The target is a bacterial acyl dehydratase.

Target sequence: MTGATERAAPAAPVARAIADAAALRALVGGAQLCSAPVLVDQSRIDMFAEATGDRQWIHVDRERAHRESPFGGTIAHGFLTLSLIPALLTETVTIRQRMGVNYGLNRVRFTSPVPAGARVFARFQVADASDVEGGGVQVTWNVTLEVEGERKPACVAEFLTRHYF

Starting minibinder sequence: SQFEEDLREIAELLERIRREHGAELAAAHADIVSGFLAAQSTPEEAEEQAETFVKALRRFLERSRRRRR

Structure prediction before any mutation:
């Protein structure tokens, strides 16, 4: 019997399977959904730096960041953290649809650093779901990207998707 | 206010970094700190982040002094 020494389990990912447009609309104003975490290691950061050309020392120069960064090590690009949203959403919300589109973003803030080696997860809440021409539904997601073990979000974003059933 | 006190302490810590490590590194720290403070949505969030950066800059200076030994 090990239950007496076990800490409360961390919140499990809270996912949804969405069968149709009505089910998608029913999420408006509802519970937050929560992804499984993803590891943001130095290898991933280095690949993002190469892909984008942003090789600033605080992201890629481990020796210098250890010595000279206020964080004592490298951190991910804010845009790397933001870029995780579509994959994390797809893993968290399974929508039975003909087509889904990453339509865009409204406001985005990079609010706290993501140290190399952090595990990052996302919380999603549907703020709005509206009809659009062509029979689609546009969803506004309130998104926070968070580092396991930290209270403050690393990134806060409004993400827009369109879904055609 | 505590926020004003934290901002003054950040400025003092950045000046110590300038004296001990040079203007280029101090400017890099200043740019990082100001960017994250400006990204906060509410005054309460900005106050909490300012406290976090006071601690981060103090830890940086402690680490750098231990390395010089």
């Amino acid at each position: 019997m090990t239950g007496a020494t076990e800490r409360a389990a961390p919140a499990a990912p809270v996912a949804r399977a969405i069968a149709d447009a009505a089910a998608l609309r029913a999420l408006v104003g509802g519970a937050q959904l929560c992804s499984a975490p993803v590891l943001v290691d130095q290898s991933r950061i280095d690949m993002f730096a190469e892909a984008t050309g942003d090789r600033q020392w605080i992201h890629v120069d481990r020796e210098r960041a250890h010595r000279e960064s206020p964080f004592g090590g490298t951190i991910a690009h804010g845009f790397l953290t933001l870029s995780l949203i579509p994959a994390l959403l797809t893993e968290t919300v399974t929508i039975r649809q003909r087509m889904g589109v990453n339509y865009g973003l409204n406001r985005v803030r990079f609010t706290s650093p993501v140290p190399a080696g952090a595990r990052v997860f996302a919380r999603f809440q549907v703020a709005d779901a509206s009809d659009v021409e062509g029979g689609g539904v546009q969803v506004t997601w309130n998104v926070t990207l968070e580092v396991e073990g930290e209270r403050k979000p690393a990134c806060v974003a409004e993400f827009l998707t369109r879904h055609y059933f | 206010s505590q926020f004003e006190e934290d901002l003054r302490e950040i400025a003092e810590l950045l000046e110590r970094i300038r004296r001990e490590h040079g203007a280029e590194l101090a400017a890099a720290h200043a740019d990082i700190v100001s960017g994250f403070l400006a990204a906060q949505s509410t005054p309460e969030e900005a106050e909490e982040q300012a406290e976090t950066f006071v601690k981060a800059l103090r830890r940086f200076l402690e680490r750098s002094r231990r390395r010089r030994r």

Every structure and every effect on binding described here is computed, not measured.

Problem: Binder Leu25, in helix 2, rests against target Glu68, and binder Arg67, in helix 3, meets the target's own Arg67. After L25D and R67K, how well is this binder expected to bind?

Solution: Probably far less well, so the starting design stays. The candidate cannot be placed reliably on the target. Aspartate may be repelled by target Glu68, whereas lysine keeps arginine's charge, but the two effects are not separated here.

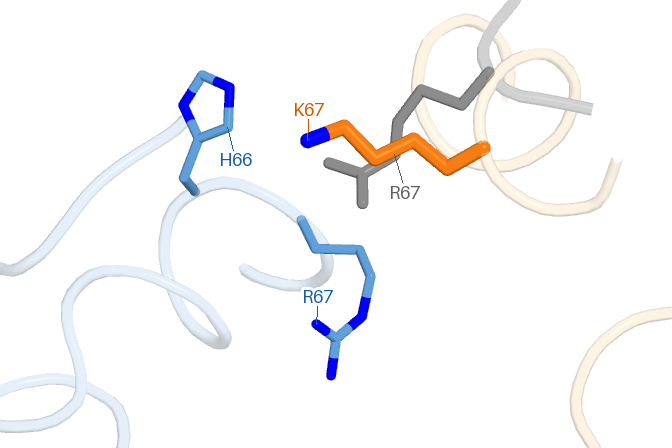
R67K near target His66 and Arg67, with the old side chain in gray, the new one in orange and target residues in blue. Here and below, any dashes link polar atoms that lie close in one sampled model; the text goes by what most predictions agree on, which may be fewer bonds.

Problem: Binder His29, in helix 2, hydrogen-bonds to the backbone of target Glu68 and lies against target Pro70. Is the H29Y candidate worth pursuing for binding?

Solution: No, it is predicted to bind far worse and is dropped. No dependable complex emerges. Tyrosine is longer than histidine and probably cannot reproduce the backbone hydrogen bond in the same space.

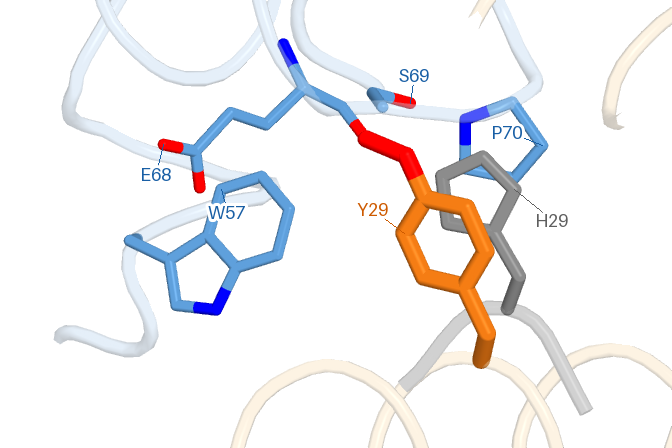
H29Y beside target Trp57, Glu68, Ser69 and Pro70.

Problem: Binder Ala39, in helix 2, sits against target Thr111. Is complex formation favoured or disfavoured by A39G?

Solution: Disfavoured in the prediction, so alanine stays. Glycine only grazes target Arg109, Phe110 and Thr111. Losing the methyl group probably loosens the packing, and glycine may also destabilise the helix.

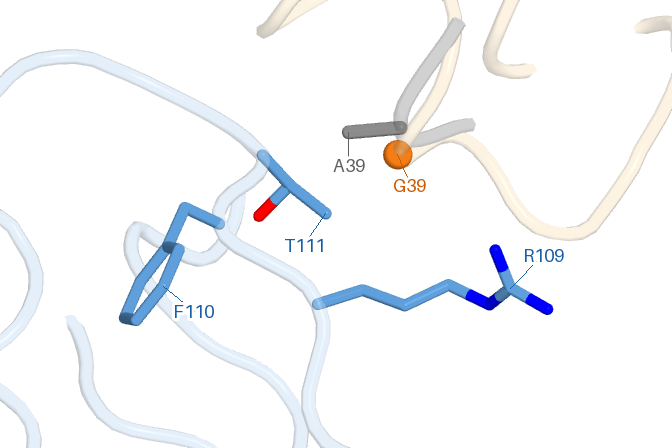
A39G with target Arg109, Phe110 and Thr111.

Problem: Binder Phe36, in helix 2, covers target Phe110, Thr111, Ser112 and Pro113, while Ser41, in a binder loop, has no lasting contact. After F36Y and S41E, how well is this binder expected to bind?

Solution: Probably better, and it becomes the best design so far. Tyr36 covers the same patch, and Glu41 forms a salt bridge with Arg107 on a target strand. The new charge pair is a plausible reason, though neither mutation is tested alone.

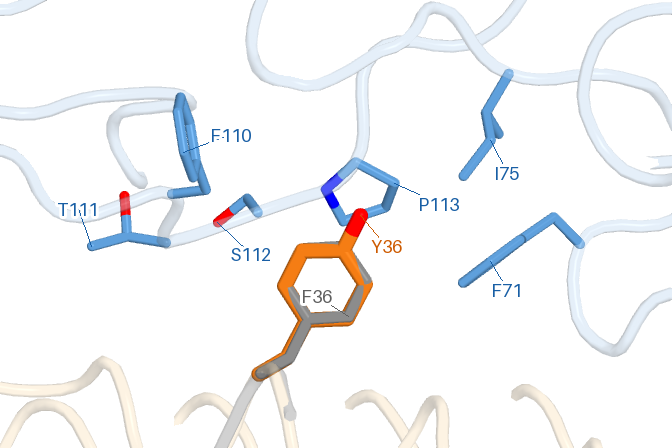
F36Y with target Phe71 and the stretch from Phe110 to Pro113.

Problem: Binder His29 hydrogen-bonds to the target's Glu68 backbone, and both it and binder Ala56, in helix 3, touch target Pro70. Is the candidate with H29K and A56Y worth pursuing?

Solution: No, predicted binding is much weaker, and neither mutation is kept. Its position on the target is uncertain. Flexible lysine may be a poor substitute for the histidine ring, or tyrosine may crowd the target loop.

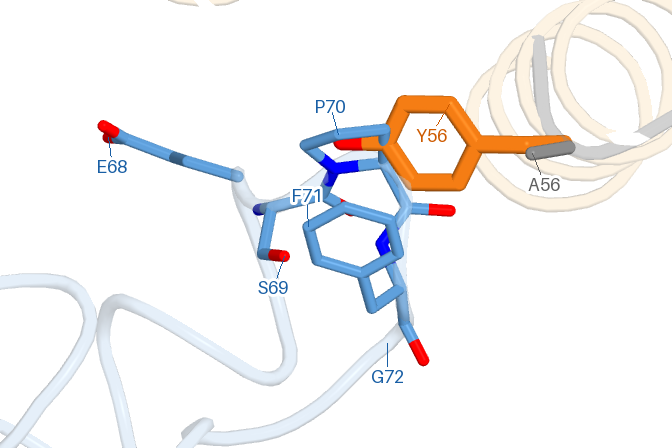
A56Y, overlaid on the earlier design's pose, with target Glu68 through Gly72.

Problem: In binder helix 3, Gln49 hydrogen-bonds to target Ser112 and the Thr111 backbone, Leu57 brushes target Pro70, and Arg67 meets target Arg67. Do Q49S, L57W and R67Y favour or disfavour complex formation?

Solution: They are computed to disfavour it and are discarded. Trp57 rests on target Pro70, but Ser49 and Tyr67 only skim target Lys152 and His66, respectively. Binder Glu41 gains contact with target Arg109, Phe60 with target Pro70, and Arg63 with the target's His66 backbone. These mixed gains and losses do not clearly explain the decline.

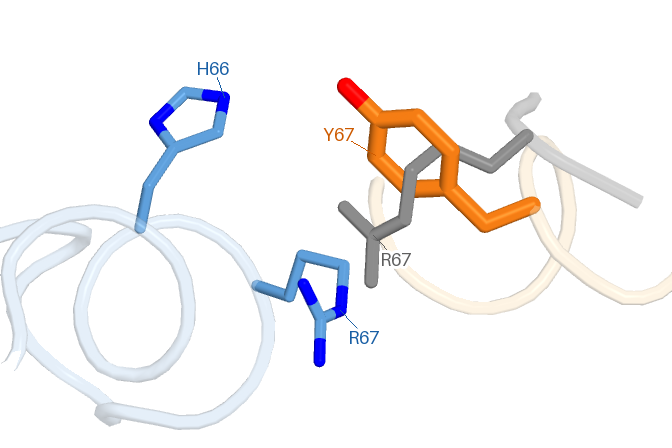
R67Y beside target His66 and Arg67.

Problem: Binder Leu25 touches target Glu68, and binder Ala39 touches target Thr111. After L25I and A39G, both in helix 2, how well is this binder expected to bind?

Solution: Probably much less well, so the best design so far stands. No trustworthy arrangement is found. A39G is already unfavourable alone, and isoleucine, branched close to the backbone, may suit the helix less than leucine does.

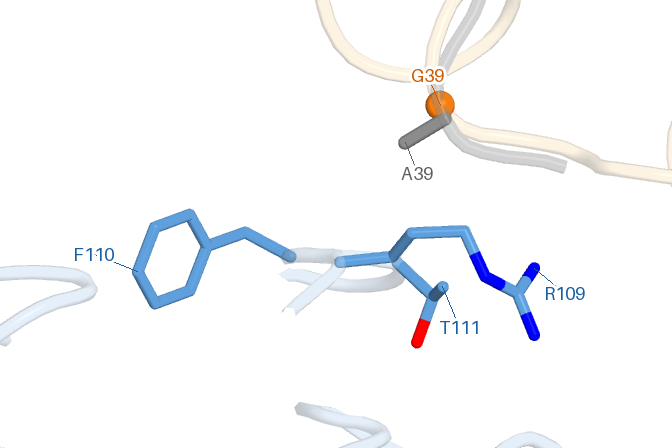
A39G near target Arg109, Phe110 and Thr111.

Problem: Binder Tyr36 lies across target Phe110 to Pro113, and binder Ala56 meets target Pro70. Is the candidate with Y36W and A56M worth pursuing?

Solution: No, it is expected to bind far worse and is set aside. The complex is too uncertain to show contacts. Both mutations add bulk where the proteins already touch, so either could force them apart.

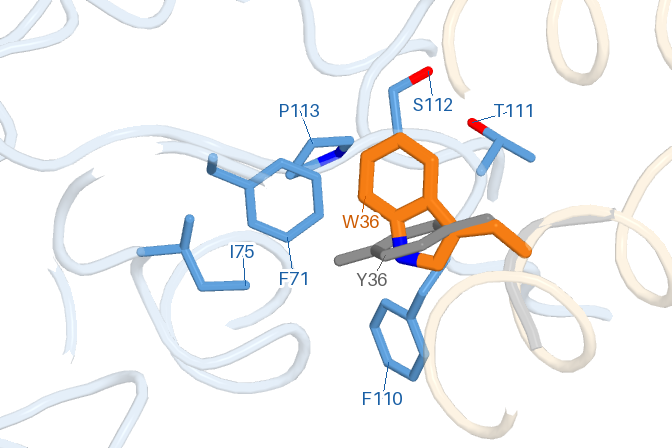
Y36W, overlaid on the earlier design's pose, with target Phe71, Ile75 and Phe110 to Pro113.

Problem: Binder Arg67, near the end of helix 3, leans on target Arg67. Is complex formation favoured or disfavoured by R67A?

Solution: Neither: predicted binding is about the same, and the mutation is not adopted. Alanine makes no persistent contact, which suggests that the meeting of two positively charged side chains contributes little.

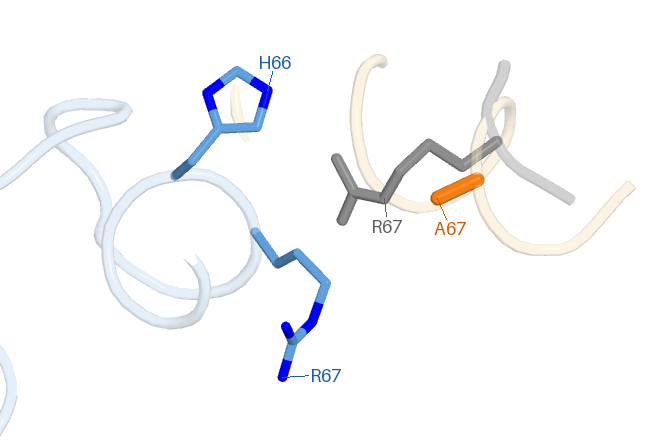
R67A with target His66 and Arg67.

Problem: Binder Ala39 touches target Thr111, binder Arg63 in helix 3 hydrogen-bonds to the target's Ser69 backbone, and binder Arg67 meets target Arg67. After A39I, R63Y and R67Y, how well is this binder expected to bind?

Solution: Probably far less well, and the candidate is dropped. It has no clear placement. Isoleucine may be too bulky at position 39, and Tyr63 may lose the backbone bond. Position 67 tolerates alanine, though that does not show that it tolerates tyrosine.

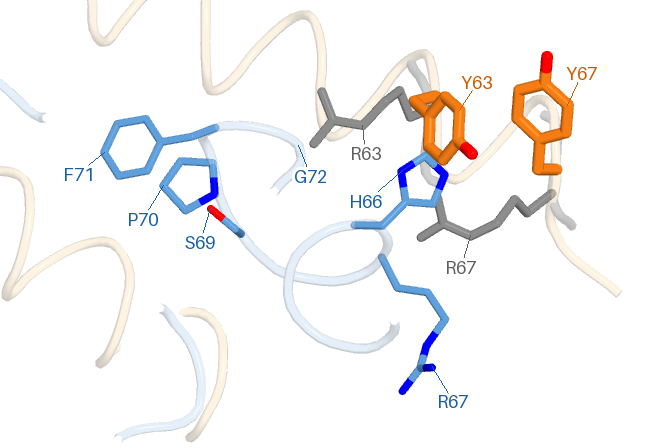
R63Y and R67Y, overlaid on the earlier design's pose, near target His66, Arg67, Ser69 and Pro70.

Problem: Binder Tyr36 covers target Phe110 to Pro113, binder Ala39 touches target Thr111, and binder Gln49 hydrogen-bonds to target Thr111 and Ser112. Is the candidate with Y36L, A39S and Q49E worth pursuing?

Solution: No, modelled binding is much worse, so nothing carries forward. Leu36 reaches only target Phe71 and Ser112. Ser39 still touches target Thr111 and hydrogen-bonds to the Phe110 backbone, while Glu49 trades its hydrogen bonds for a salt bridge with target Lys152. The new polar contacts may fail to make up for the ring's broad coverage.

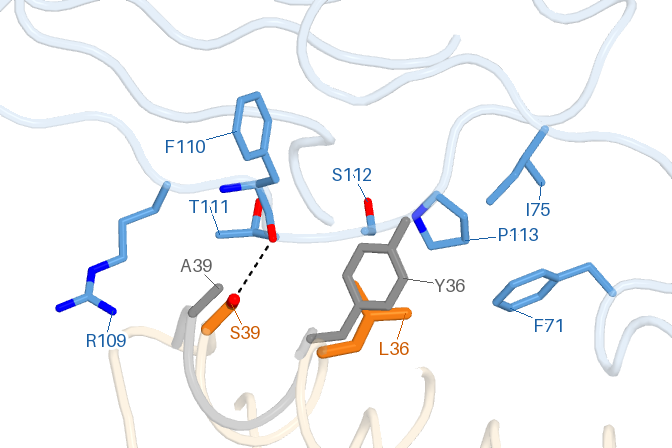
Y36L and A39S with target Phe71 and Arg109 to Pro113.

Problem: Binder Ile32, in helix 2, nestles among target Ile58, Pro70 and Phe71. Is complex formation favoured or disfavoured by I32T?

Solution: Strongly disfavoured in the prediction, so isoleucine stays. Threonine keeps contact only with target Phe71. A smaller, polar side chain probably fills this hydrophobic patch poorly.

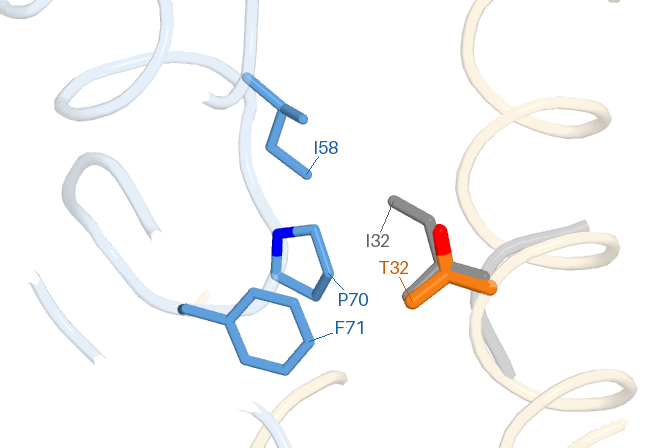
I32T among target Ile58, Pro70 and Phe71.

Problem: Binder His29 engages target Glu68 and Pro70. In binder helix 3, Glu48 forms a salt bridge with target Arg151, and Phe53 lies against target Phe71. After H29Y, E48W and F53V, how well is this binder expected to bind?

Solution: Probably far less well, and the mutations are discarded. No credible complex is obtained. H29Y is damaging enough alone to account for this, although removing a charge pair and an aromatic contact may add to the harm.

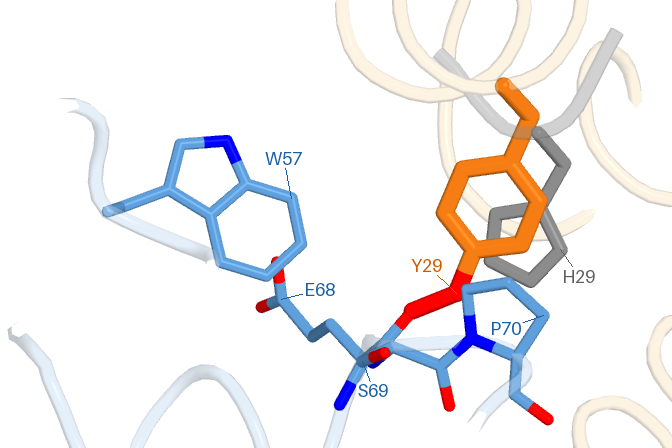
H29Y near target Trp57 and Glu68 to Pro70.

Problem: Binder His29 bonds to the target's Glu68 backbone and touches its Pro70, while binder Tyr36 spans target Phe110 to Pro113. Is the candidate with H29N and Y36E worth pursuing?

Solution: No, it is predicted to bind much worse, leaving the best design so far unchanged. How it would sit is unresolved. Both mutations replace rings with open-chain polar groups, probably sacrificing packing, and glutamate's charge may be costly to bury.

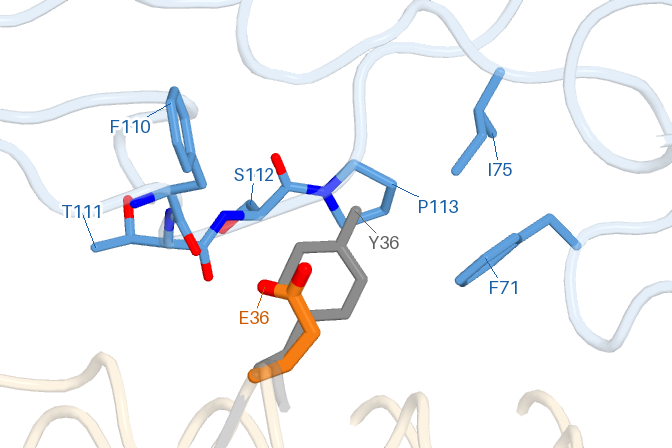
Y36E, overlaid on the earlier design's pose, with target Phe71, Ile75 and Phe110 to Pro113.

Problem: Binder Gln49, in helix 3, hydrogen-bonds to Ser112 and the Thr111 backbone in a target loop. Is complex formation favoured or disfavoured by Q49T?

Solution: Favoured, by prediction, making this the best design so far. Thr49 has no stable target contact, while binder Glu41 now lies against target Arg109. The contacts do not fully explain the gain. Perhaps the shorter side chain lets its neighbours settle closer, and glutamine's hydrogen bonds appear dispensable.

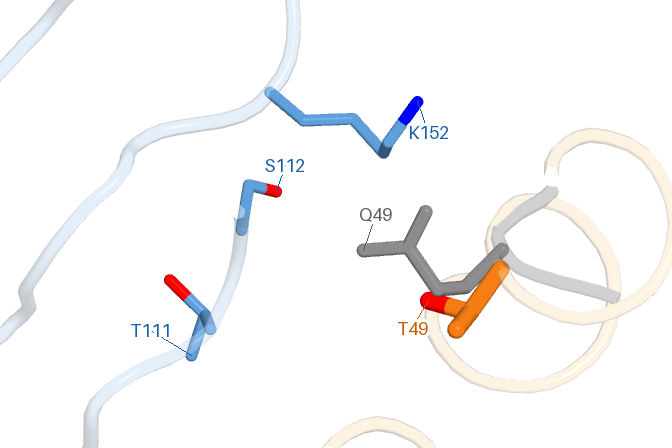
Q49T with target Thr111, Ser112 and Lys152.

Problem: In binder helix 3, Thr52 and Lys55 have no lasting target contact, and Ala56 touches target Pro70. After T52D, K55G and A56D, how well is this binder expected to bind?

Solution: Probably better, and all three mutations carry forward. Asp52 forms a salt bridge with target Lys152, Asp56 touches target Pro70 and Phe71, and binder Tyr36 also reaches that phenylalanine. Each mutation makes the binder more negative, which may suit target Arg151 and Lys152, but none can be credited individually.

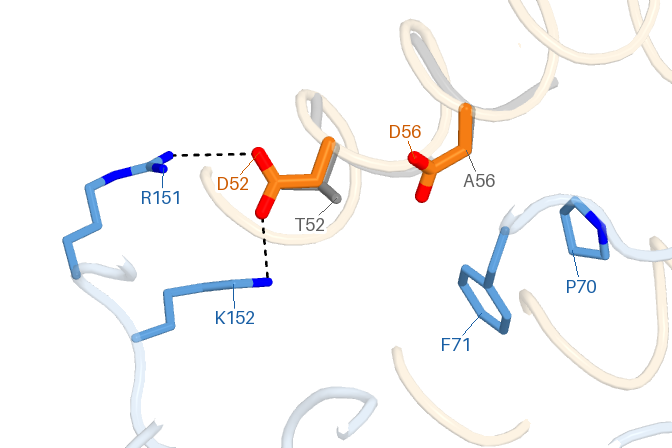
A56D and T52D with target Pro70, Phe71, Arg151 and Lys152.

Problem: Binder His21 in helix 1, Ala27 in helix 2 and Arg69 at the chain's end make no sustained contact with the target. Is the candidate with H21N, A27R and R69Q worth pursuing?

Solution: Not for binding, which is predicted to stay about the same, so it is not adopted. The new residues also stay clear of the target, which probably explains the result. Binder Asp56 loses contact with target Phe71 at no evident cost.

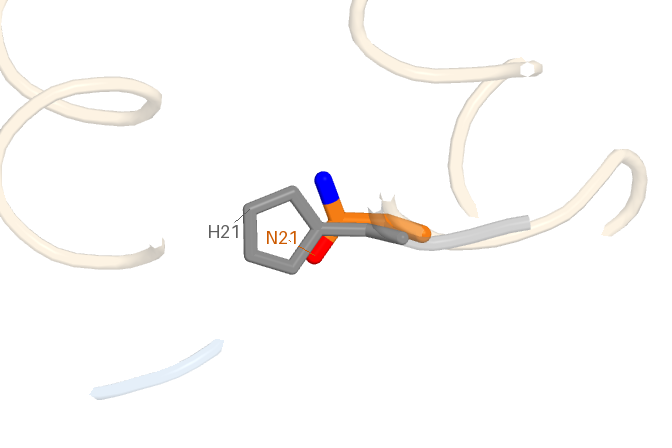
H21N, with no target residue near enough to be drawn.

Problem: Binder Tyr36 contacts target Phe71 and Phe110 to Pro113, and binder Glu45, in helix 3, forms a salt bridge with target Arg109. Do Y36T and E45I favour or disfavour complex formation?

Solution: They are computed to disfavour it strongly and are not kept. The binder finds no convincing position. Threonine probably cannot span the patch that the ring covers, and isoleucine cannot form a salt bridge, so either loss may matter.

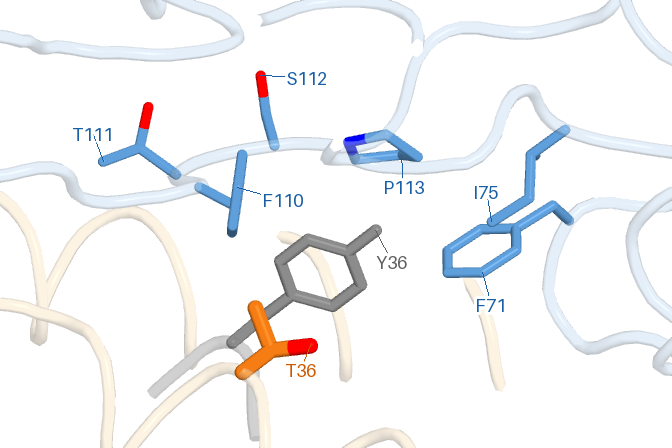
Y36T with target Phe71, Ile75 and Phe110 to Pro113.

The best design overall carries F36Y, S41E, Q49T, T52D, K55G and A56D. It is predicted to bind far better than the starting design, and its interface is modelled with confidence.

Final sequence: SQFEEDLREIAELLERIRREHGAELAAAHADIVSGYLAAQETPEEAEETAEDFVGDLRRFLERSRRRRR

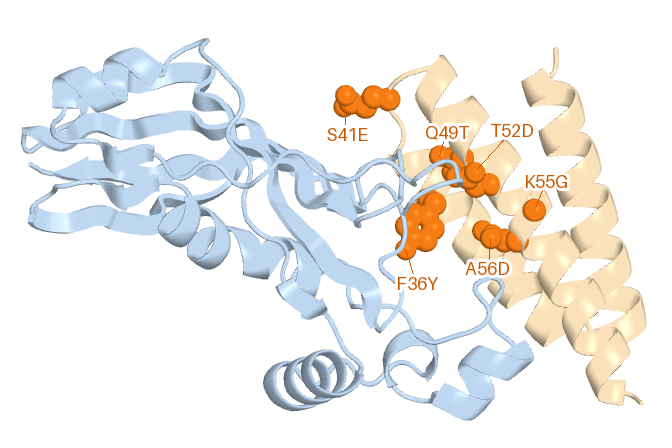
The whole final complex, with the target in pale blue, the binder in pale orange and side chains that differ from the start as orange spheres.

For this target, the predictions favour close packing against the loops around its Pro70 and Thr111. On binder helix 2, single mutations support histidine at 29 for the target's Glu68 backbone, hydrophobic isoleucine at 32 for target Pro70 and Phe71, and alanine over glycine at 39. Position 36 appears to want phenylalanine or tyrosine, although its replacements all come with other mutations. Binder Leu25, Gln40, Phe53, Phe60 and Arg63 add packing and backbone hydrogen bonds whose separate value is untested.

Beside this core, the predictions favour acidic side chains facing the target's basic ones: binder Glu41 and Glu45 toward target Arg107 and Arg109, and binder Glu48 and Asp52 toward target Arg151 and Lys152. Threonine is preferred to glutamine at binder position 49 despite making no lasting contact, and binder Arg67 appears dispensable. The predictions argue against tyrosine at 29, threonine at 32 and glycine at 39. Less certainly, because the evidence comes from combined mutations, they also argue against bulky residues at 39 or 56 and against enlarging or removing the ring at 36.